Reading the mutations of a nanobody designed against a bacterial esterase

The target is a bacterial esterase, possibly a single domain of it: MKIWYKGVLCNTGTYRYMGEDKPALYYIYSPDQETMLKAGFVEDHPCLWVKVLTDEEYNEIITILDQMMD

The starting nanobody, numbered sequentially and not by an antibody scheme: QVQLQESGGGLVQAGGSLRLSCAASGRTSDIKISGWFRQAPGKEREFVATILVSNGNTYYTDSVKGRFTISRDNAKNTVYLQMNSLKPDDTAVYYCAALVVYRVSRYSDRLEFYWGQGTQVTVSS

Computed backbone of the complex, before any changes:
């Protein structure tokens, strides 16, 4: 499911990072690097932009998702 | 679950060519990015080439641009690395990699890289 996060239309997921599953936002294909960097994304692999979420950020995203699905 | 198997490695003289293949099996429809990495003795694994499945766009590390070509046969779920003008510095174990993205709930996906076991490429001078 896609959501708007700090000007980025991105997806939510769990990213397997260094042997651990981390909640994350992600975007595959990256036309605007400045917007992605300002939103806190890192290009983890060419064309894969990821923002690993803290617990606080995850709770914020879950609230947004609940509002979108109502 | 995705399994990747590389083939096509071997010994070749400098200036020669090799074509690596990476056959994917399992839940291959969930692969979004395919790529090749390599690891030379005593060095970290490094990015070589990637292909974006959705549109076929390709990306290369600078040291292989103009010499290596990544491609994908969607019908066979196979990714290729055509390596031309090989140099001794290209000697490494080459790993196929795939980013798999699949839906685990209405709200969330799972992203994971899968790796092959590697194929040795040795370029002699």
């Amino acid at each position: 499911m896609k959501i708007w996060y700090k000007g980025v239309l991105c997806n939510t997921g769990t990213y397997r990072y260094m042997g651990e599953d981390k909640p994350a936002l992600y975007y595959i294909y990256s036309p605007d690097q400045e917007t992605m960097l300002k939103a806190g994304f890192v290009e983890d692999h060419p064309c894969l932009w990821v923002k690993v979420l803290t617990d606080e950020e995850y709770n914020e995203i879950i609230t947004i998702l609940d509002q979108m699905m109502d | 679950q995705v399994q990747l198997q590389e083939s096509g490695g071997g010994l070749v003289q400098a200036g020669g060519s090799l074509r690596l293949s990476c056959a994917a099996s399992g839940r291959t429809s969930d692969i979004k990015i395919s790529g090749w990495f390599r690891q030379a003795p005593g060095k970290e694994r490094e990015f070589v080439a990637t292909i974006l499945v959705s549109n076929g766009n390709t990306y290369y590390t600078d040291s292989v641009k103009g010499r290596f070509t990544i491609s994908r046969d969607n019908a066979k779920n196979t990714v290729y690395l055509q390596m031309n003008s090989l140099k001794p510095d290209d000697t490494a174990v080459y790993y196929c990699a795939a980013l798999v993205v699949y839906r685990v709930s209405r709200y969330s996906d799972r992203l994971e890289f899968y790796w092959g076991q590697g194929t040795q490429v040795t370029v002699s001078s």

Every structure and outcome here comes from computational prediction, not from an assay.

What happens if we make R103V/S108L in the nanobody's CDR3? The design is predicted to bind more weakly than the start, which remains the incumbent. R103 only grazes target M1, and valine makes no lasting contact. L108 rests against target G13, where serine skimmed T12 to T14. Nearby, binder L111 loses its backbone hydrogen bond to target R16, so the loop may sit less well, though neither mutation can be singled out.

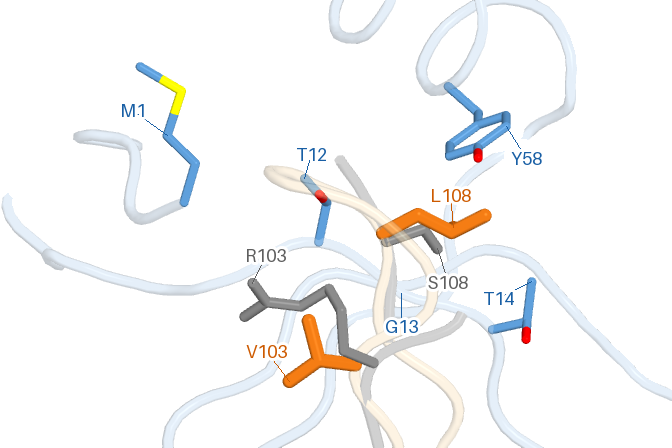
R103V/S108L near target M1, T12, G13 and T14, with old side chains gray, new ones orange and target residues blue. These views use one predicted model apiece and draw its polar contacts as dashes; a bond that most other predictions lack is treated as absent in the text.

How about L99V/Y107W, also in CDR3? This pair underperforms badly in silico, yielding no reliable bound structure. In the incumbent, L99 touches target L48, while Y107 lies against target L65 and M69 and makes a backbone hydrogen bond with T12. Valine may be too short or tryptophan too bulky, but we cannot tell which.

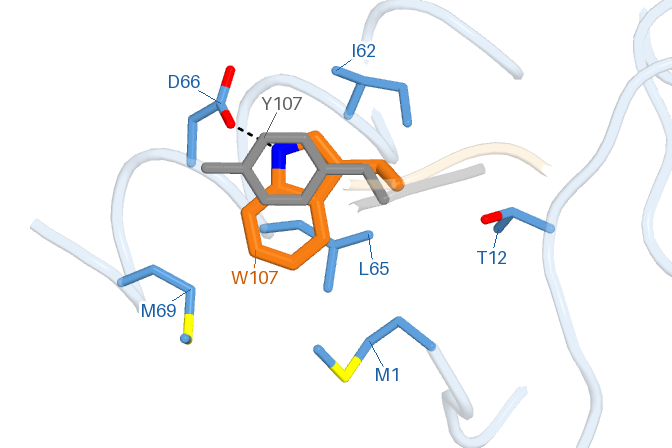
Y107W with target M1, T12, I62, L65, D66 and M69.

And L99W on its own? Predicted binding is again far worse, and the nanobody cannot be placed with confidence. This time one mutation is responsible. Leucine makes a greasy contact with target L48, and the site probably lacks room for an indole ring.

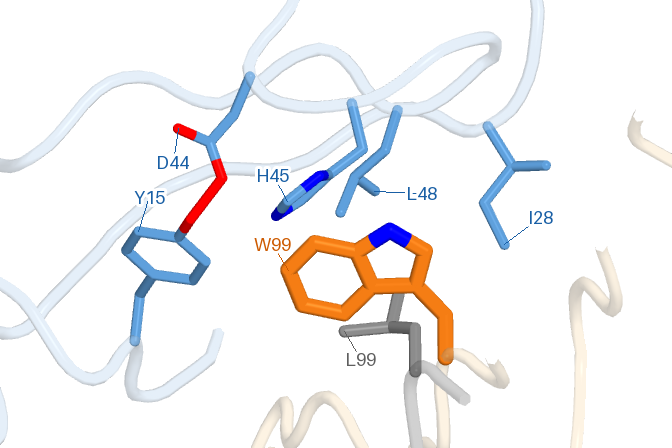
L99W with target Y15, I28, D44, H45 and L48.

What do we expect from R110Y/L111F, further along CDR3? The design is predicted to bind more tightly and becomes the incumbent. R110 formed a salt bridge with target D21, but sat close to the like charge of target R16. Tyrosine hydrogen-bonds to D21 without that repulsion and lies against T14, R16 and D21. F111 keeps leucine's backbone bonds to target T14 and R16, and extends its side-chain contacts from Y15 and Y26 to G13, T14, A24 and V50. Either ring, or both, could explain the gain.

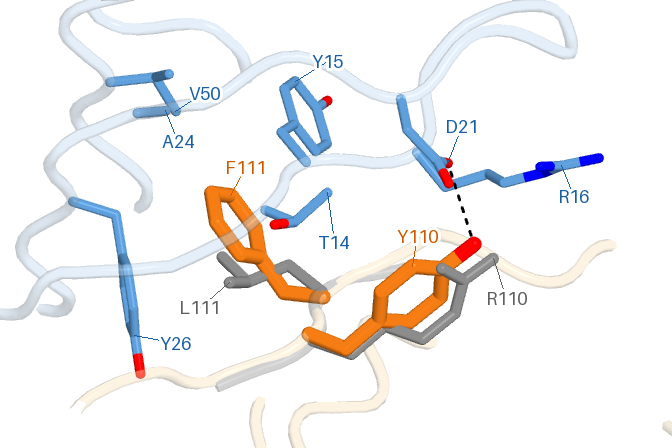
R110Y/L111F with target T14, Y15, R16, D21, A24, Y26 and V50.

What does K32E, a charge reversal in CDR1, do? It is expected to reduce affinity, so lysine stays. Both side chains touch target I28, and the contacts do not explain the loss. The target is acidic overall, so an added negative charge may be unwelcome.

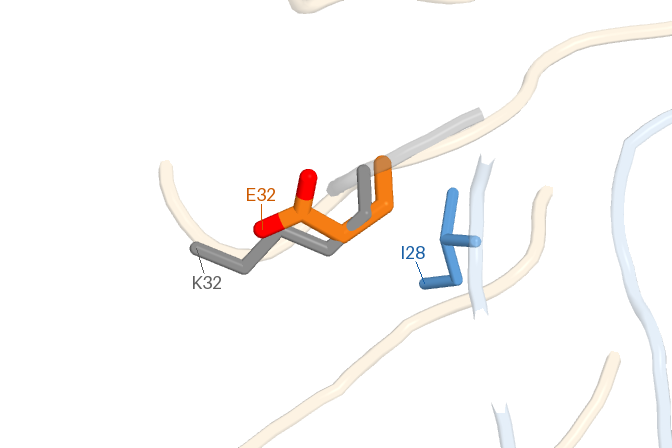
K32E beside target I28.

Where does F113G in CDR3 leave us? With a design predicted to bind far more weakly, and no trustworthy model of the complex. The phenylalanine ring covered target H45 and L48. Glycine removes that cover and loosens the backbone, which suggests that F113 anchors the interface, the loop or both.

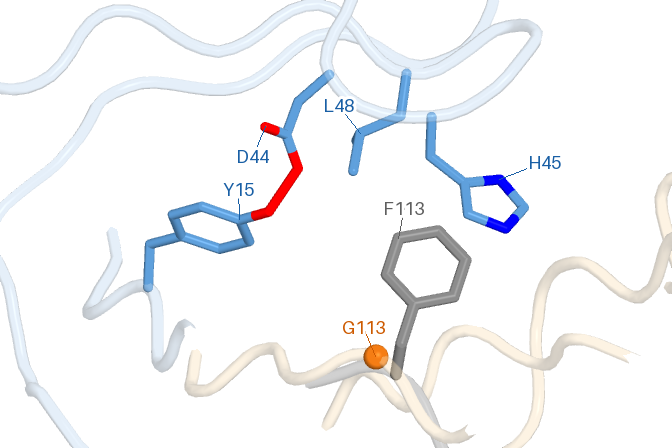
F113G with target Y15, D44, H45 and L48.

Next door in CDR3, what of E112M? It outperforms the incumbent in silico and takes its place. Glutamate and methionine both lie against target R16, and the glutamate formed no salt bridge there. A flexible, uncharged chain may suit the hydrocarbon stretch of arginine better, although the contacts themselves show no difference.

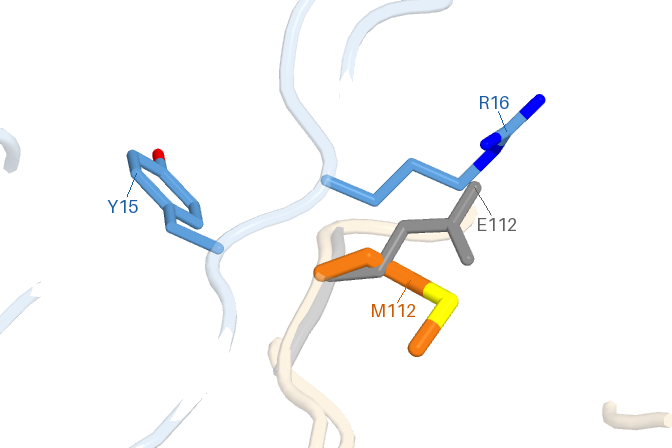
E112M beside target Y15 and R16.

What if we follow with M112I? The design is predicted to bind worse, and methionine is kept. Isoleucine still touches target R16, so hydrophobicity alone does not seem to be the point. Branched close to the backbone, it may follow the arginine less easily than methionine does.

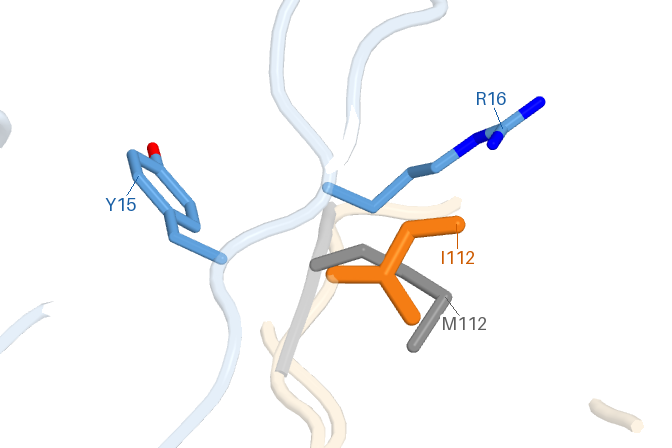
M112I beside target Y15 and R16.

How does N55S/F111P fare, with one mutation in CDR2 and one in CDR3? It is expected to reduce affinity sharply. Serine gives up what was only a glancing contact with target Y29. P111 still touches target Y15 and Y26, but the backbone bonds to T14 and R16 are gone, along with the contacts to G13, T14 and A24. Elsewhere, binder F37, F47 and T50 lose interactions with target H45. Proline has no amide hydrogen to pair with a strand, making it the likelier cause.

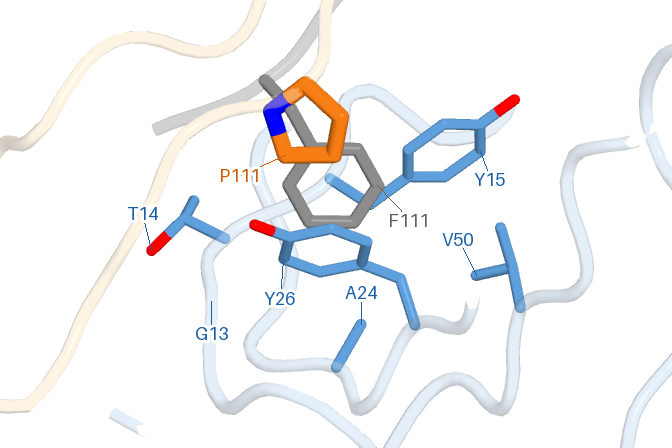
F111P with target G13, T14, Y15, A24, Y26 and V50.

Suppose we make Y107F/Y110R in CDR3? This design underperforms the incumbent in silico. F107 keeps the tyrosine's contacts with target M1, L65 and M69, and its backbone bond to T12. R110 recovers the salt bridge to target D21, but gives up the ring's packing and again puts positive charge beside R16. That points to position 110, though the missing hydroxyl at 107 could also matter.

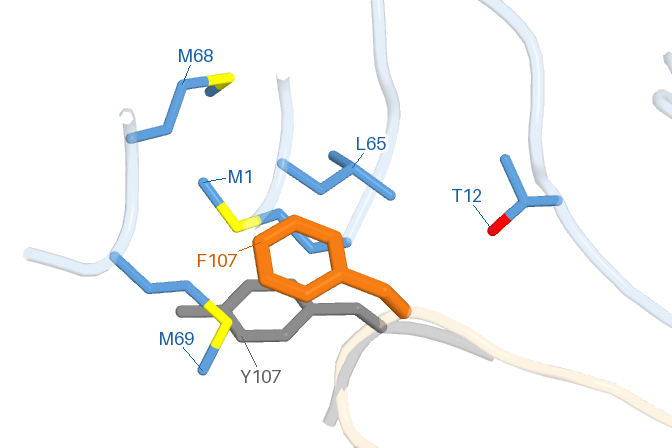
Y107F with target M1, T12, L65, M68 and M69.

What about N55L in CDR2 together with S108N in CDR3? The pair is expected to enhance affinity, and we carry it forward. Leucine settles against the ring of target Y29, which asparagine scarcely reached. N108 hydrogen-bonds to target T14, where serine only skimmed T12 and G13. Binder R106 also gains contact with target M1, while F111 loses G13. Each mutation turns a marginal contact into a definite one, and we cannot divide the credit.

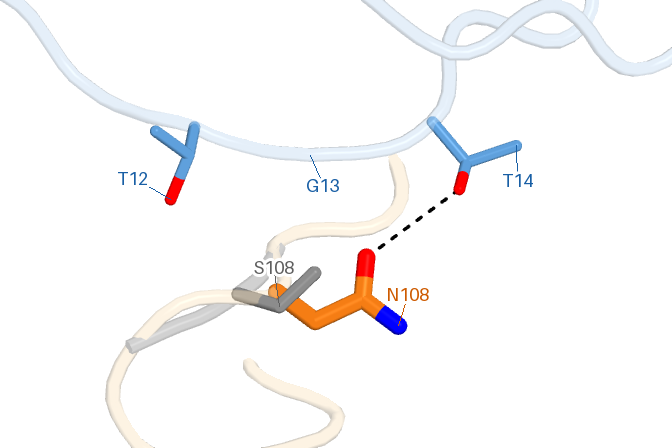
S108N with target T12, G13 and T14.

How do N108T/F111L compare in CDR3? Predicted binding is much weaker. Threonine loses the hydrogen bond to target T14 and just brushes T12 and G13. Leucine preserves the backbone pairing and still meets target Y15 and Y26, but no longer packs against T14, A24 or V50. Backbone pairing is apparently not enough to make up for the two shortened reaches.

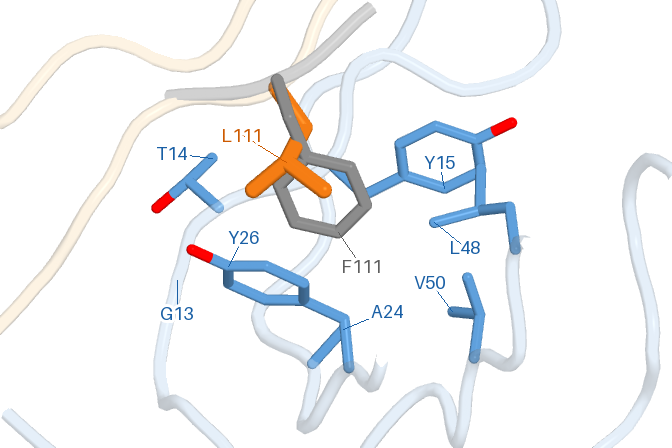
F111L with target G13, T14, Y15, A24, Y26, L48 and V50.

Turning to CDR2, what does T50L/Y59K bring? The design is predicted to bind more weakly. L50 meets target P46 and C47, whereas threonine now hardly reaches P46. K59 forms a salt bridge with target E43, but the tyrosine's hydrogen bond to S30 and its contact with C47 disappear. An exposed salt bridge competes with water and may not repay that loss, or the leucine may fit awkwardly.

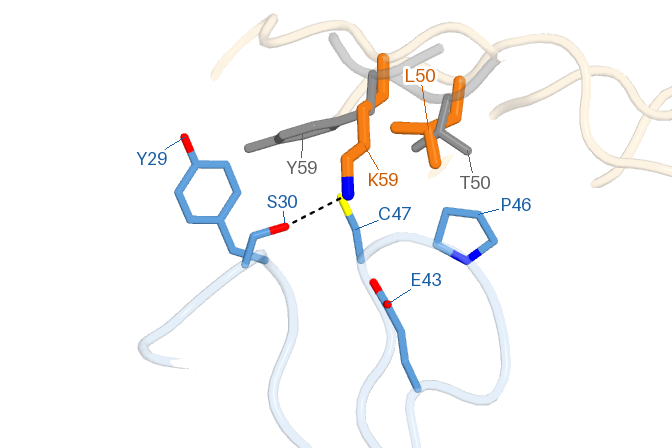
T50L/Y59K with target Y29, S30, E43, P46 and C47.

Back in CDR3, what should N108S/Y110W do? It underperforms by a wide margin in silico. Serine loses the hydrogen bond to target T14. Tryptophan still lies against target T14 and R16, but neither touches nor bonds to D21. The loss of these polar links plausibly explains the result, and a larger ring does not compensate.

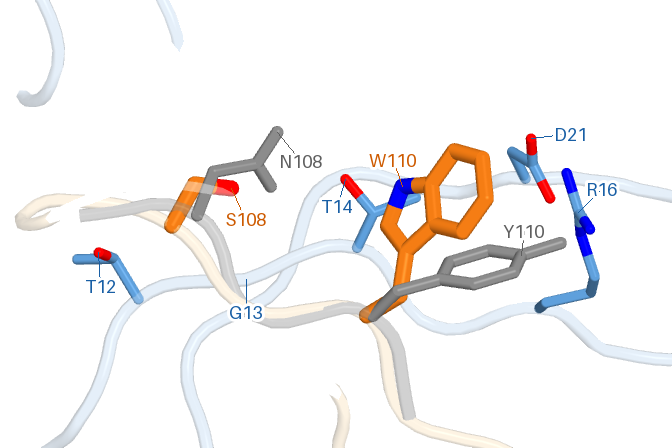
N108S/Y110W with target T12, G13, T14, R16 and D21.

What about K32H in CDR1? Predicted binding is essentially unchanged, and the incumbent keeps its lysine. Histidine touches target I28 just as lysine does. Since histidine is mostly neutral and glutamate fared worse, this position may need to avoid negative charge more than it needs a positive one.

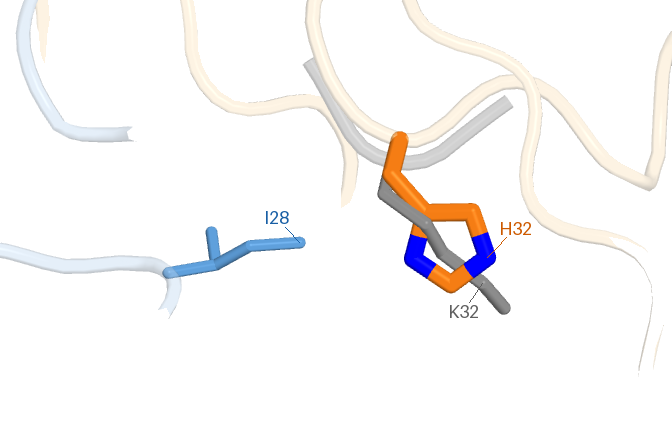
K32H beside target I28.

And Y110H/F111L in CDR3? The design is predicted to bind far worse. Histidine keeps the hydrogen bond to target D21 and the contact with T14, but no longer packs against R16 or D21. Leucine again withdraws from target T14, A24 and V50. Both side chains cover less of the target, which likely explains the drop, though their shares are unknown.

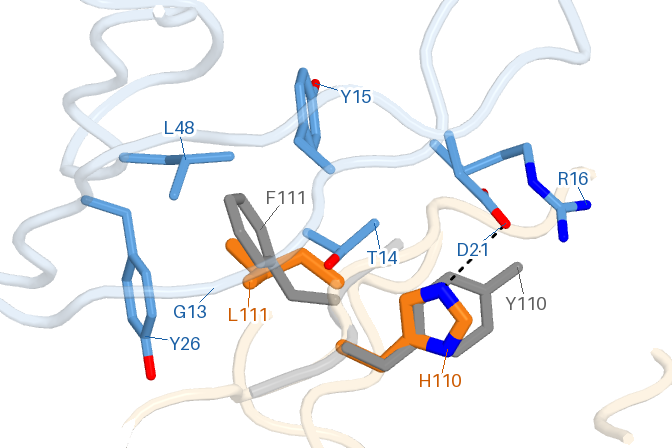
Y110H/F111L with target G13, T14, Y15, R16, D21, Y26 and L48.

What comes of I33V in CDR1 with D109E in CDR3, each a difference of one carbon? They are expected to reduce affinity greatly. Valine keeps isoleucine's contact with target I28. Glutamate retains the hydrogen bond to target Y26 and the backbone bond to T14, but loses the backbone bond to T12 and the packing against Y26. Binder R106 also lets go of target M1. The longer acid may push the loop out of position, though I33V is not tested alone.

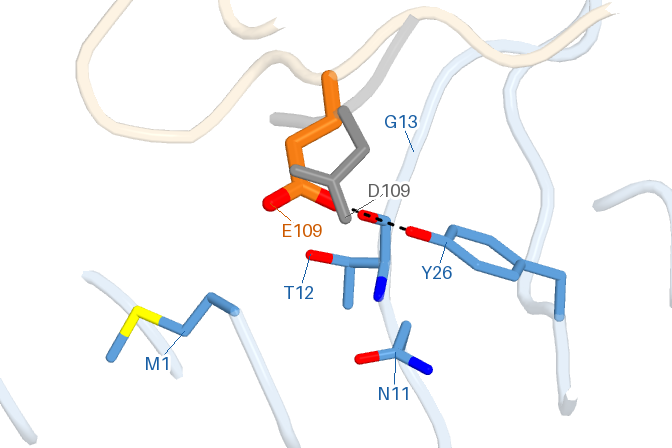
D109E with target M1, N11, T12, G13 and Y26.

The best design overall therefore carries N55L/S108N/R110Y/L111F/E112M. It is predicted to bind far more tightly than the start, and its interface is modelled with confidence.

Its sequence is: QVQLQESGGGLVQAGGSLRLSCAASGRTSDIKISGWFRQAPGKEREFVATILVSLGNTYYTDSVKGRFTISRDNAKNTVYLQMNSLKPDDTAVYYCAALVVYRVSRYNDYFMFYWGQGTQVTVSS

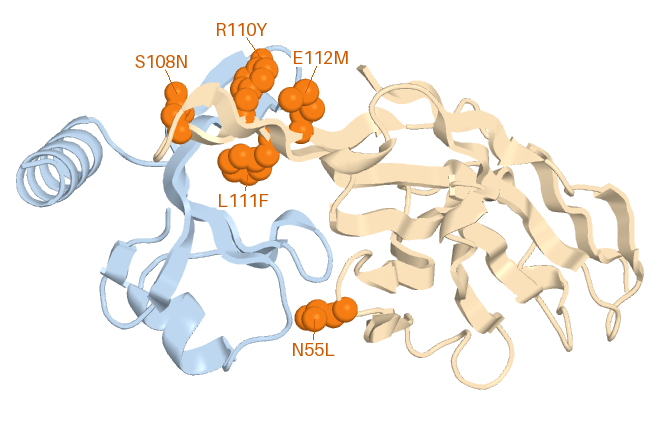
The whole final complex, with the target pale blue, the nanobody pale orange and the side chains that differ from the start as orange spheres.

So what does this target want from a binder? The predictions favor a CDR3 that pairs with the target strand from T12 to R16 through the backbones of Y107, D109 and F111. Along that stretch, they favor an asparagine at 108 bonding to target T14, a short acid at 109 for Y26, a tyrosine at 110 that covers R16 and bonds to D21, a phenylalanine at 111 reaching A24 and V50, and a flexible methionine at 112 beside R16. Several of these preferences come from paired mutations and remain inferences.

Around that core, the modelled interface uses binder Y107 against target L65, M68 and M69, L99 against L48, and F113 against H45 and L48. In CDR2, L55 covers target Y29 and Y59 bonds to S30. The predictions argue against tryptophan at 99, glycine at 113, glutamate at 32 and isoleucine at 112. More tentatively, they disfavor proline in the pairing strand, a longer acid at 109 and a positive charge beside target R16.